# Fitting a minibinder to cobalt-precorrin-5A hydrolase

Let's begin with a phenylalanine. It sat on a helix of our target, cobalt-precorrin-5A hydrolase from Methanosarcinales, and the three helices of a 65-residue minibinder gathered around its ring.

The target sequence: MIVGIGARRGVTKQEVIDAVSVCLSDLNLSLTDVDSFASSVLKADEAGLIEAVAELGKSIQFLPDDVLNETVPESESQAERFGLKGVAEPAALALSIHKKLISKKKVYGRVTIAVAE

The starting binder: MSVKEILKKLINILRRIKVEPRDEDFEEFRKYYKEYKKQEKNNPSEIDPKDLDEFLDLFDIFVFQ

Predicted starting complex, target first:
């Protein structure tokens, strides 16, 4: 499964780890079910996000807008008025094999998570 | 138009949208954002890090999820 992740600028490593832990627990999943993480190139300089995913023993890809915009997310996004589709759902879908959301985006403090397969 | 000028324009558009969202500002943003992405690819060394940081801070309010 692919974990799509968005976050506010300045998110901490611990905020991301805690968010992922709660999300996976809610879905009755473990880290062994996670193939990789995905986000937007807009988050590529977020040290807290990068460090958290590395501590979890996983990789993260930062995807360009045109890749994310080719996806069909299920949830609405404020980003649509700007010509974008958001982060969490588009990123999870973009790297997924079946283009199927296991979990729609949910907000965990300053972190947003979606899961796709 | 230079990448520096485009980025400052995008910052100013986002400041206006933050105060009061108007359809014309979103249209203008989409136009200049498309041009910014083209210039970012072609002229990355001309991007001022301070302006980029300000742009990303403002834009994140609307697009982080």

That ring was target F82. Every structure here was predicted, and every verdict on binding came from those predictions, with nothing measured. Each variant was built on the best design so far, the incumbent, and its replacements were kept only if it came out ahead.

## L14->R and F59->W

Binder L14, in helix 1, rested against target F82, while F59, in helix 3, touched target L42, F82 and L84. We look first at arginine and tryptophan there, and the predicted result was a large loss of binding. No reliable pose emerged. Charge or extra bulk may have disrupted this oily cluster.

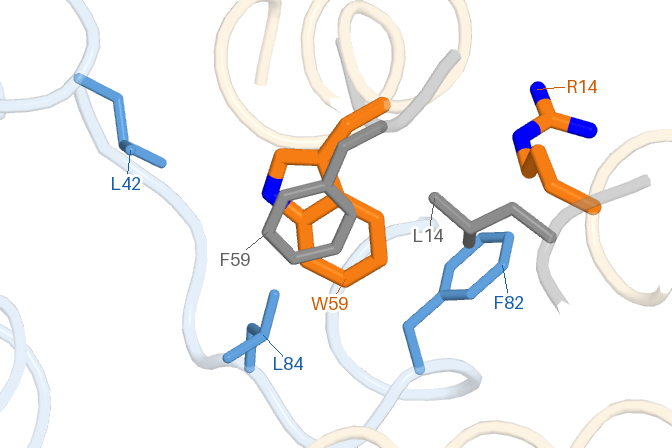
Binder F59->W and L14->R near target L42, F82 and L84, with old side chains gray, new ones orange and target residues blue. Dashes in these pictures mark polar contacts in a single prediction; only those that persist from model to model count as bonds in the text.

## D60->S and Q65->L

Binder D60, in helix 3, formed salt bridges with target R8 and K43. The terminal Q65 made a backbone hydrogen bond with target A88 and touched T112. Per the model, serine and leucine here probably lowered affinity sharply. The binder's placement became uncertain, leaving no contacts to explain why.

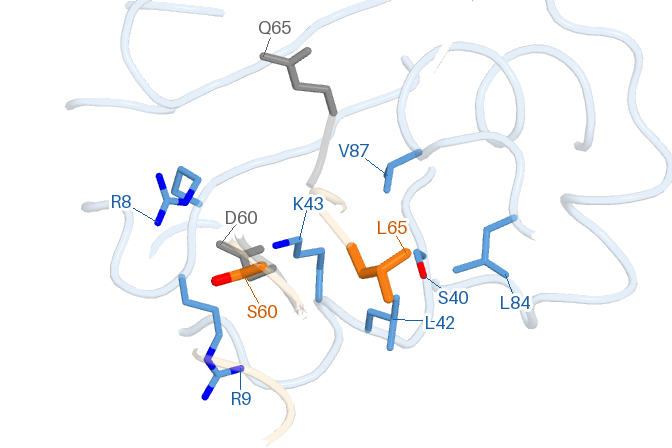
Binder Q65->L and D60->S, overlaid on the earlier pose, with target R8, R9 and K43.

## D23->F, F62->Y and F64->D

Binder D23, in helix 2, paired with target R81. F62, in helix 3, met target F82, and F64, in the tail, lay along target A7 and R8. With all three replaced, predicted binding strength shrank greatly. There was no trustworthy pose, though a lost salt bridge or a buried hydroxyl could have contributed.

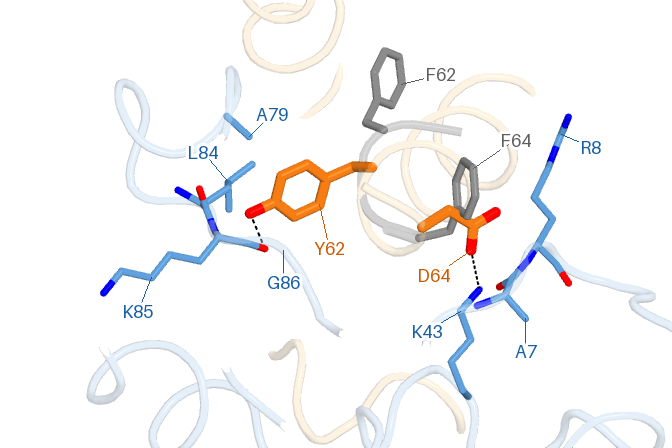
Binder F64->D and F62->Y with target A7, R8, K43 and A79.

## K37->D and F59->L

Binder K37, in helix 2, only grazed target D65, whereas F59 sat in the hydrophobic cluster. After the charge reversal and the change to leucine, modelled binding deteriorated badly, with no dependable pose. Perhaps leucine underfilled the space, or the new acid repelled target D65.

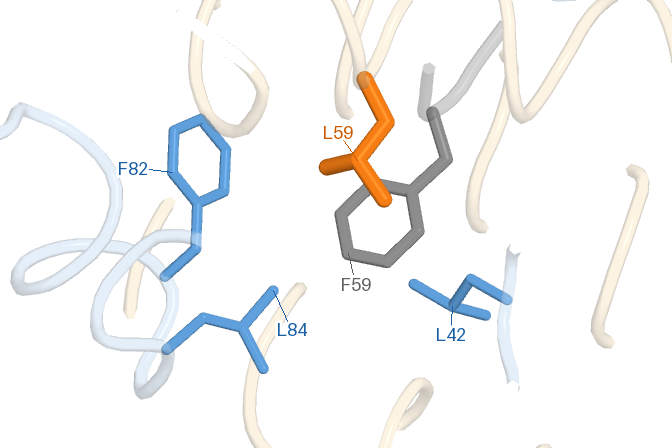
Binder F59->L with target L42, F82 and L84.

## F59->L and D60->S

Now the same leucine was combined with serine in place of the binder acid that bridged target R8 and K43. The predicted result was a heavy loss of binding relative to the incumbent. No clear pose formed. The recurrence cast suspicion on F59->L, without isolating it.

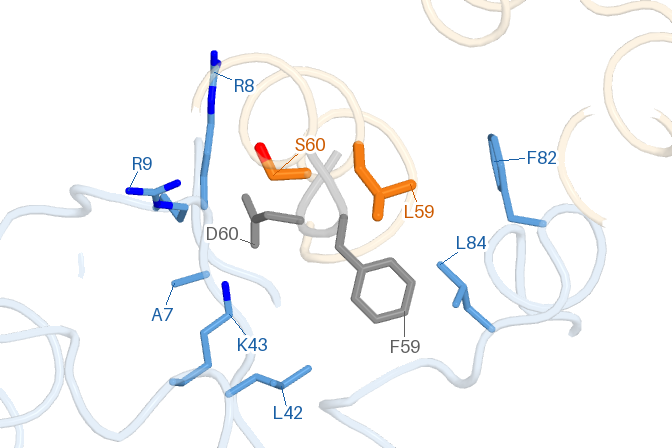
Binder D60->S and F59->L with target R8, L42, K43 and F82.

## V63->P and F64->Y

In the binder's tail, V63 touched target A79, and F64 bonded backbone to backbone with target A7. According to the model, proline and tyrosine probably cut affinity steeply. The complex was poorly defined. Proline restricts the backbone and may have bent the tail away, although tyrosine could also have mattered.

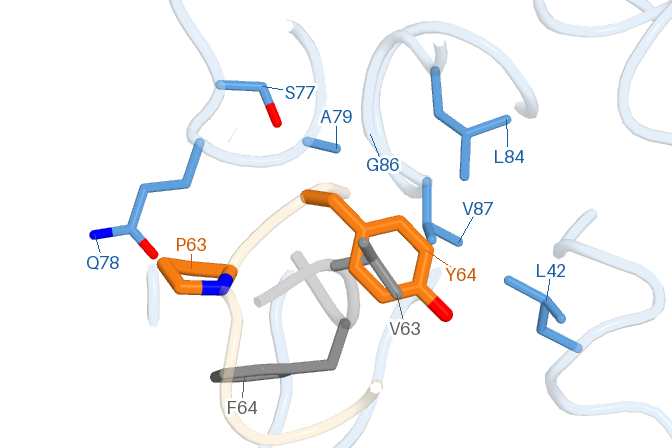
Binder F64->Y and V63->P, overlaid on the earlier pose, with target L42, A79 and L84.

## D23->S, F26->Q and F59->Y

On helix 2, binder D23 paired with target R81, and F26 leaned on target R81 and F82. Both became neutral polar residues, while binder F59, also against target F82, gained a hydroxyl. Computed binding strength fell drastically, and the binder found no convincing position. Added polarity plausibly suited the target's ring poorly.

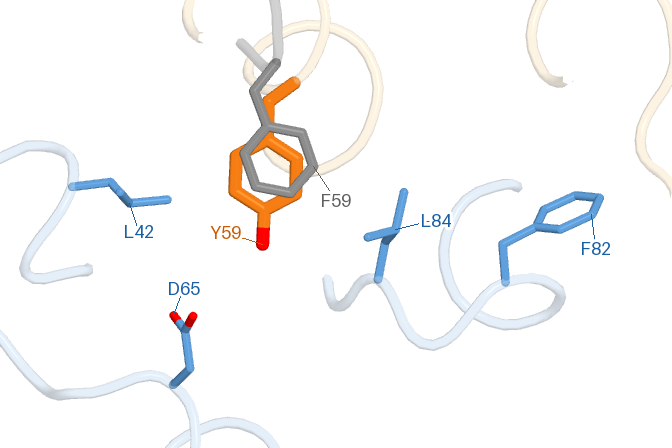
Binder F59->Y with target L42, D65, F82 and L84.

## D60->S, F62->M and F64->S

This variant replaced the binder acid facing target R8 and K43, a ring against target F82, and the tail ring against target A7 and R8. Predicted binding deteriorated severely. Without a credible pose, the contacts offered no explanation, though too much support may have gone at once.

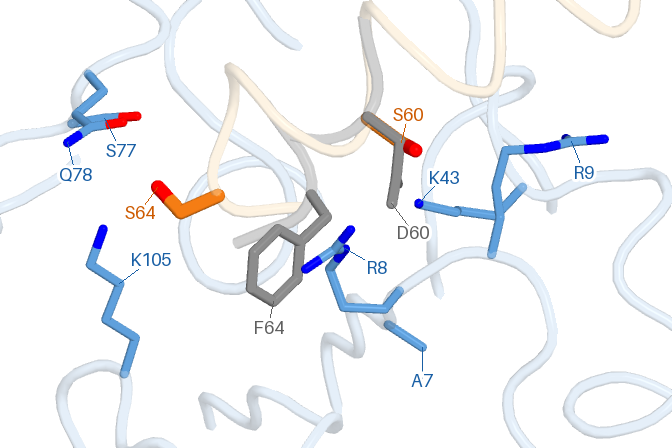
Binder F64->S and D60->S, overlaid on the earlier pose, with target A7, R8, R9 and K43.

## I61->D and Q65->D

Binder I61, in helix 3, just brushed target R8 and Q78, while Q65 met target A88 and T112. With aspartate at both positions, the predicted result was a large gain in binding, and this variant became the incumbent.

Binder D61 now formed a salt bridge with target R8. Binder D65 kept the backbone bond to target A88, adding a hydrogen bond to S77 and a salt bridge with K105. Elsewhere, binder V63 shifted from target A79 to L42, binder Y33 settled against target D65, and the backbone of binder F64 bonded to target T112. Both acids apparently found complementary positive charges, so neither could claim sole credit.

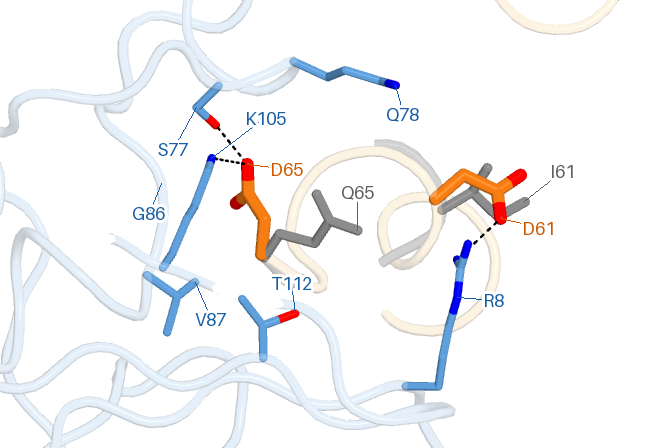
Binder Q65->D and I61->D with target R8, S77, K105 and T112.

## F26->A and L56->E

Binder F26 covered target R81 and F82, and L56, in helix 3, lay against target R9. Per the model, alanine and glutamate probably lowered affinity greatly. No pose could be trusted. An acid near arginine seemed chemically reasonable, making the missing ring the likelier cause.

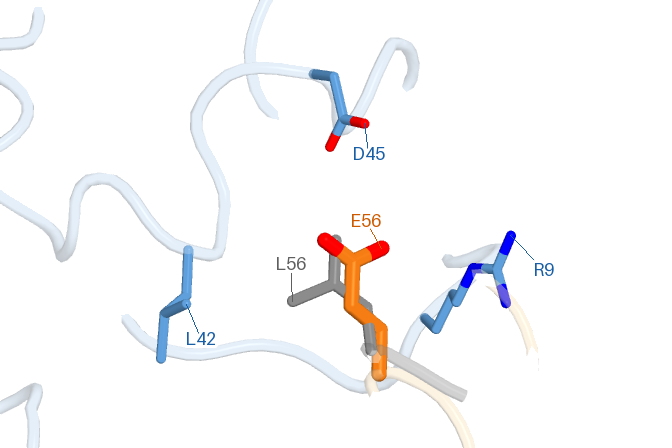
Binder L56->E with target R9, L42 and D45.

## I6->V, R15->K and D60->S

Binder I6 and R15, in helix 1, had no lasting target contacts, while D60 engaged target R8, R9 and K43. With these replacements, predicted binding strength persisted at about the same level, so the incumbent stayed.

Binder S60 hydrogen-bonded to target K43. Binder D53 and L56 let go of target R9, but D61 now lay against it and bonded to its backbone. That neighboring acid apparently took over part of the work, which earlier serine variants had no way to do.

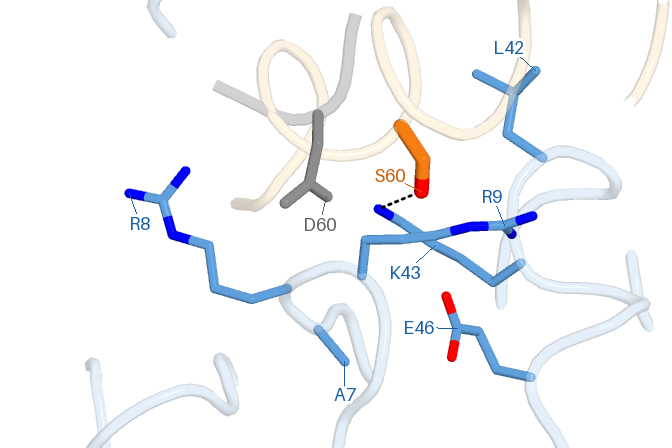
Binder D60->S with target R8, R9, L42 and K43.

## K38->E, D60->S and F64->S

Binder K38, in helix 2, made no steady contact, and D60 still bridged target R8 and K43. Binder F64 touched target A7, R8, V107 and R110, with backbone bonds to A7 and T112. After these replacements, modelled binding improved, and all three entered the incumbent.

Binder S60 bonded to target K43 and the backbone of L42, while S64 retained the backbone bond to target A7 and contact with R8. Binder D61 again engaged target R9 as binder D53 and L56 withdrew, and the backbone of binder V63 reached target K43. Smaller side chains may have let the tail settle, though the surface charge change could also have helped.

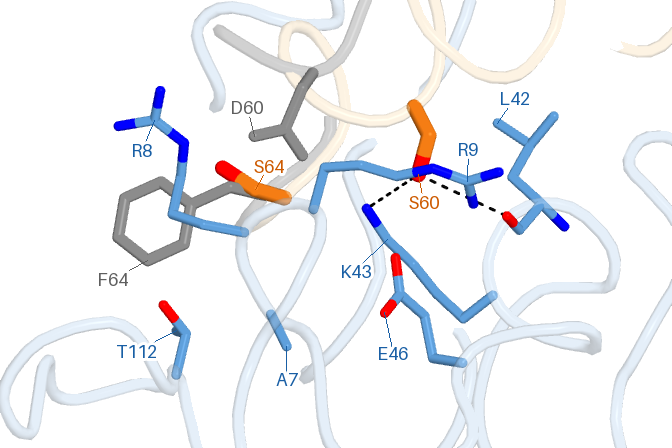
Binder F64->S and D60->S with target A7, R8, L42 and K43.

## R22->L and D53->K

Neither binder R22, in a loop, nor D53, in helix 3, now touched the target consistently. With leucine and lysine there, the predicted result was rough parity, and the incumbent remained. Binder L22 made no steady contact, and K53 came near the like charge of target R9. Presumably solvent softened that repulsion.

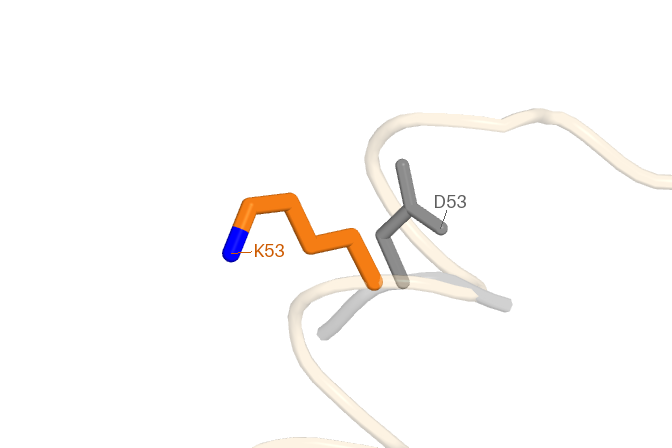
Binder D53->K, with no target residue close enough to draw.

## R30->Y and D57->N

Binder R30, in helix 2, hydrogen-bonded to the backbone of target R81 and lay across F82 and G83. Binder D57, in helix 3, paired with target R9. The model suggested that tyrosine and asparagine probably weakened affinity substantially.

Binder Y30 only skimmed target F82 and G83, and N57 offered target R9 a hydrogen bond in place of a salt bridge. Losing either arginine's flexible reach or aspartate's charge could have been costly.

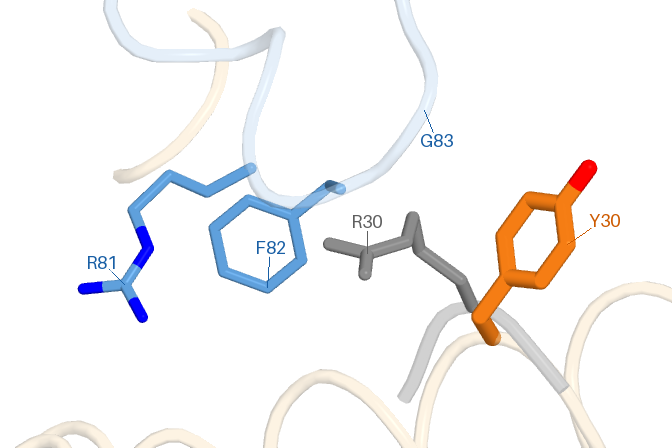
Binder R30->Y with target R81, F82 and G83.

## L14->K and F26->M

Binder L14 and F26 both pressed against target F82, with F26 also meeting target R81. For the lysine and methionine variant, expected binding strength shrank dramatically, with no well-defined pose. Lysine may have brought charge into the cluster, and methionine lacked the flat face of a ring.

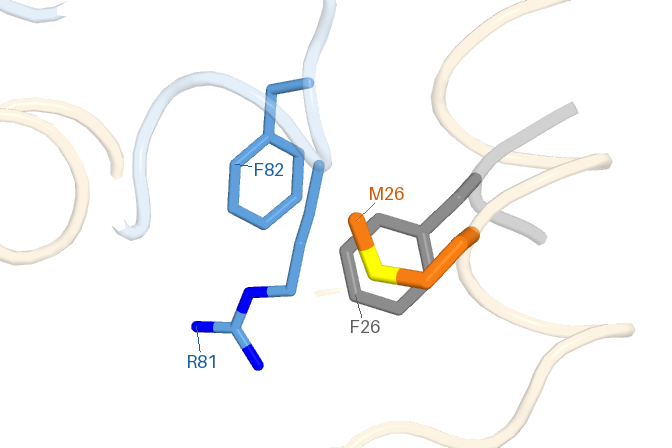
Binder F26->M with target R81 and F82.

## L14->E, D61->G and F62->Y

Binder L14 and F62 flanked target F82, while D61 held target R8 and R9. After all three were replaced, predicted binding deteriorated sharply, and the arrangement was unresolved. Polarity near the target's ring was one plausible cause. Glycine was another, since it removed an acid and could have loosened helix 3.

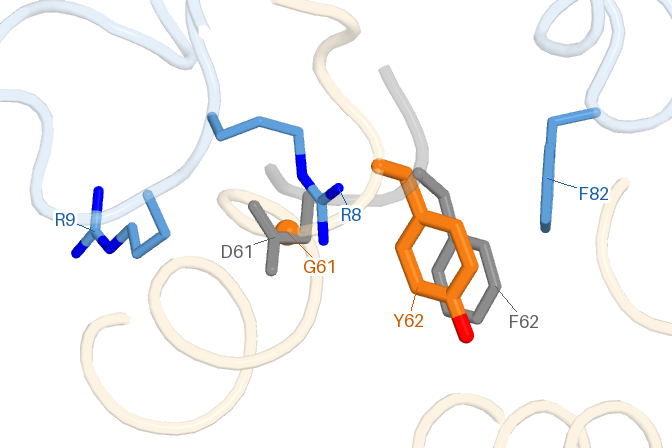
Binder F62->Y and D61->G, overlaid on the earlier pose, with target R8, R9 and F82.

## R30->D, D57->Q and D65->E

Binder R30 held the backbone of target R81, D57 paired with target R9, and binder D65 engaged target S77, A88 and K105. For this variant, the computed result was a large loss of binding relative to the incumbent.

Binder D30 lost steady contact, and Q57 merely rested on target R9. Binder E65 kept target A88 and K105 but traded S77 for T112, while binder F59 slipped off target L84. Several weakened anchors probably added up.

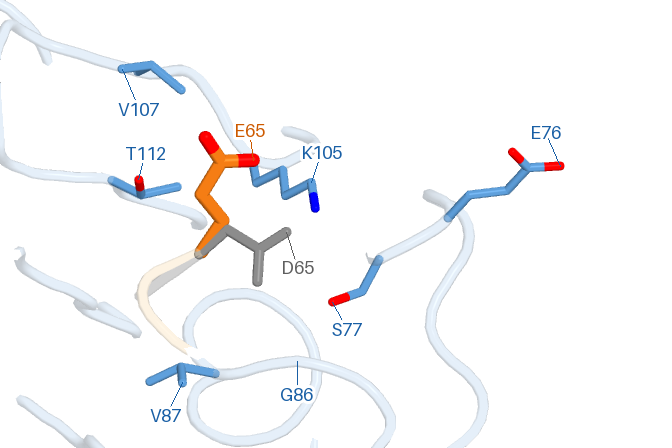
Binder D65->E with target S77, K105 and T112.

## R30->H, D61->I and D65->E

Binder R30 spanned target R81 to G83, D61 gripped target R8 and R9, and binder D65 met target S77, A88 and K105. Per the model, these replacements probably reduced affinity by a wide margin.

Binder H30 touched target F82 but missed the R81 backbone, I61 scarcely reached target R8, and E65 again lost target S77. Binder S60 also released its bonds to target K43. The thinner polar network likely explained the decline.

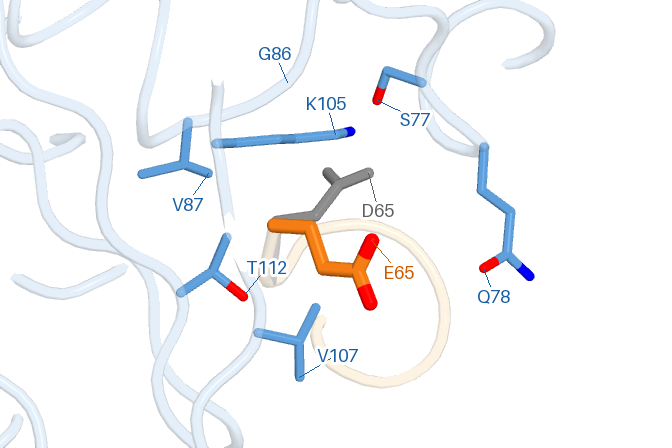
Binder D65->E with target S77, Q78, K105 and T112.

## The final design and what the target favored

The best design overall carried K38->E, D60->S, I61->D, F64->S and Q65->D. It had a confidently modelled interface and was predicted to bind far better than the start.

The final binder: MSVKEILKKLINILRRIKVEPRDEDFEEFRKYYKEYKEQEKNNPSEIDPKDLDEFLDLFSDFVSD

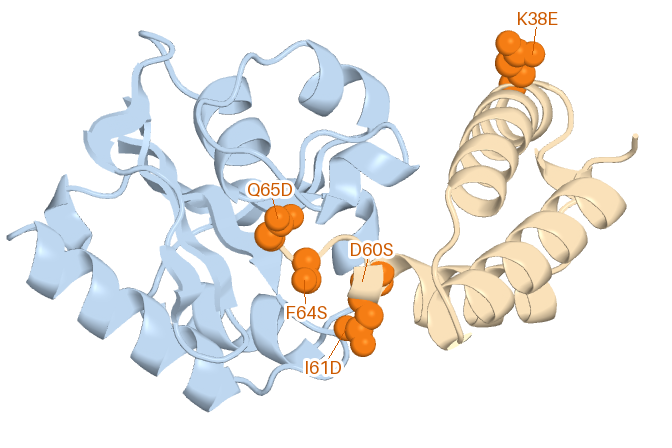
The final complex, with the target pale blue, the binder pale orange and side chains that differ from the start as orange spheres.

So what did this target want? Around target F82, the predictions favored a hydrophobic cradle of binder L14, I17, F26, F29, F59 and F62. At its rim, binder D23 and R30 held target R81, and binder Y33 met target D65.

They also favored acids at binder positions 57, 61 and 65, facing target R9, R8 and K105 respectively. With those present, small serines suited binder positions 60 and 64, and the tail's backbone bonded to target A7 and A88.

Because replacements always came in groups, the cautions remained inferences. The predictions argued against charging binder L14, altering the cradle's rings at 26, 59 or 62, putting proline in the tail, or giving up binder R30 and the acids that faced the target's positive charges.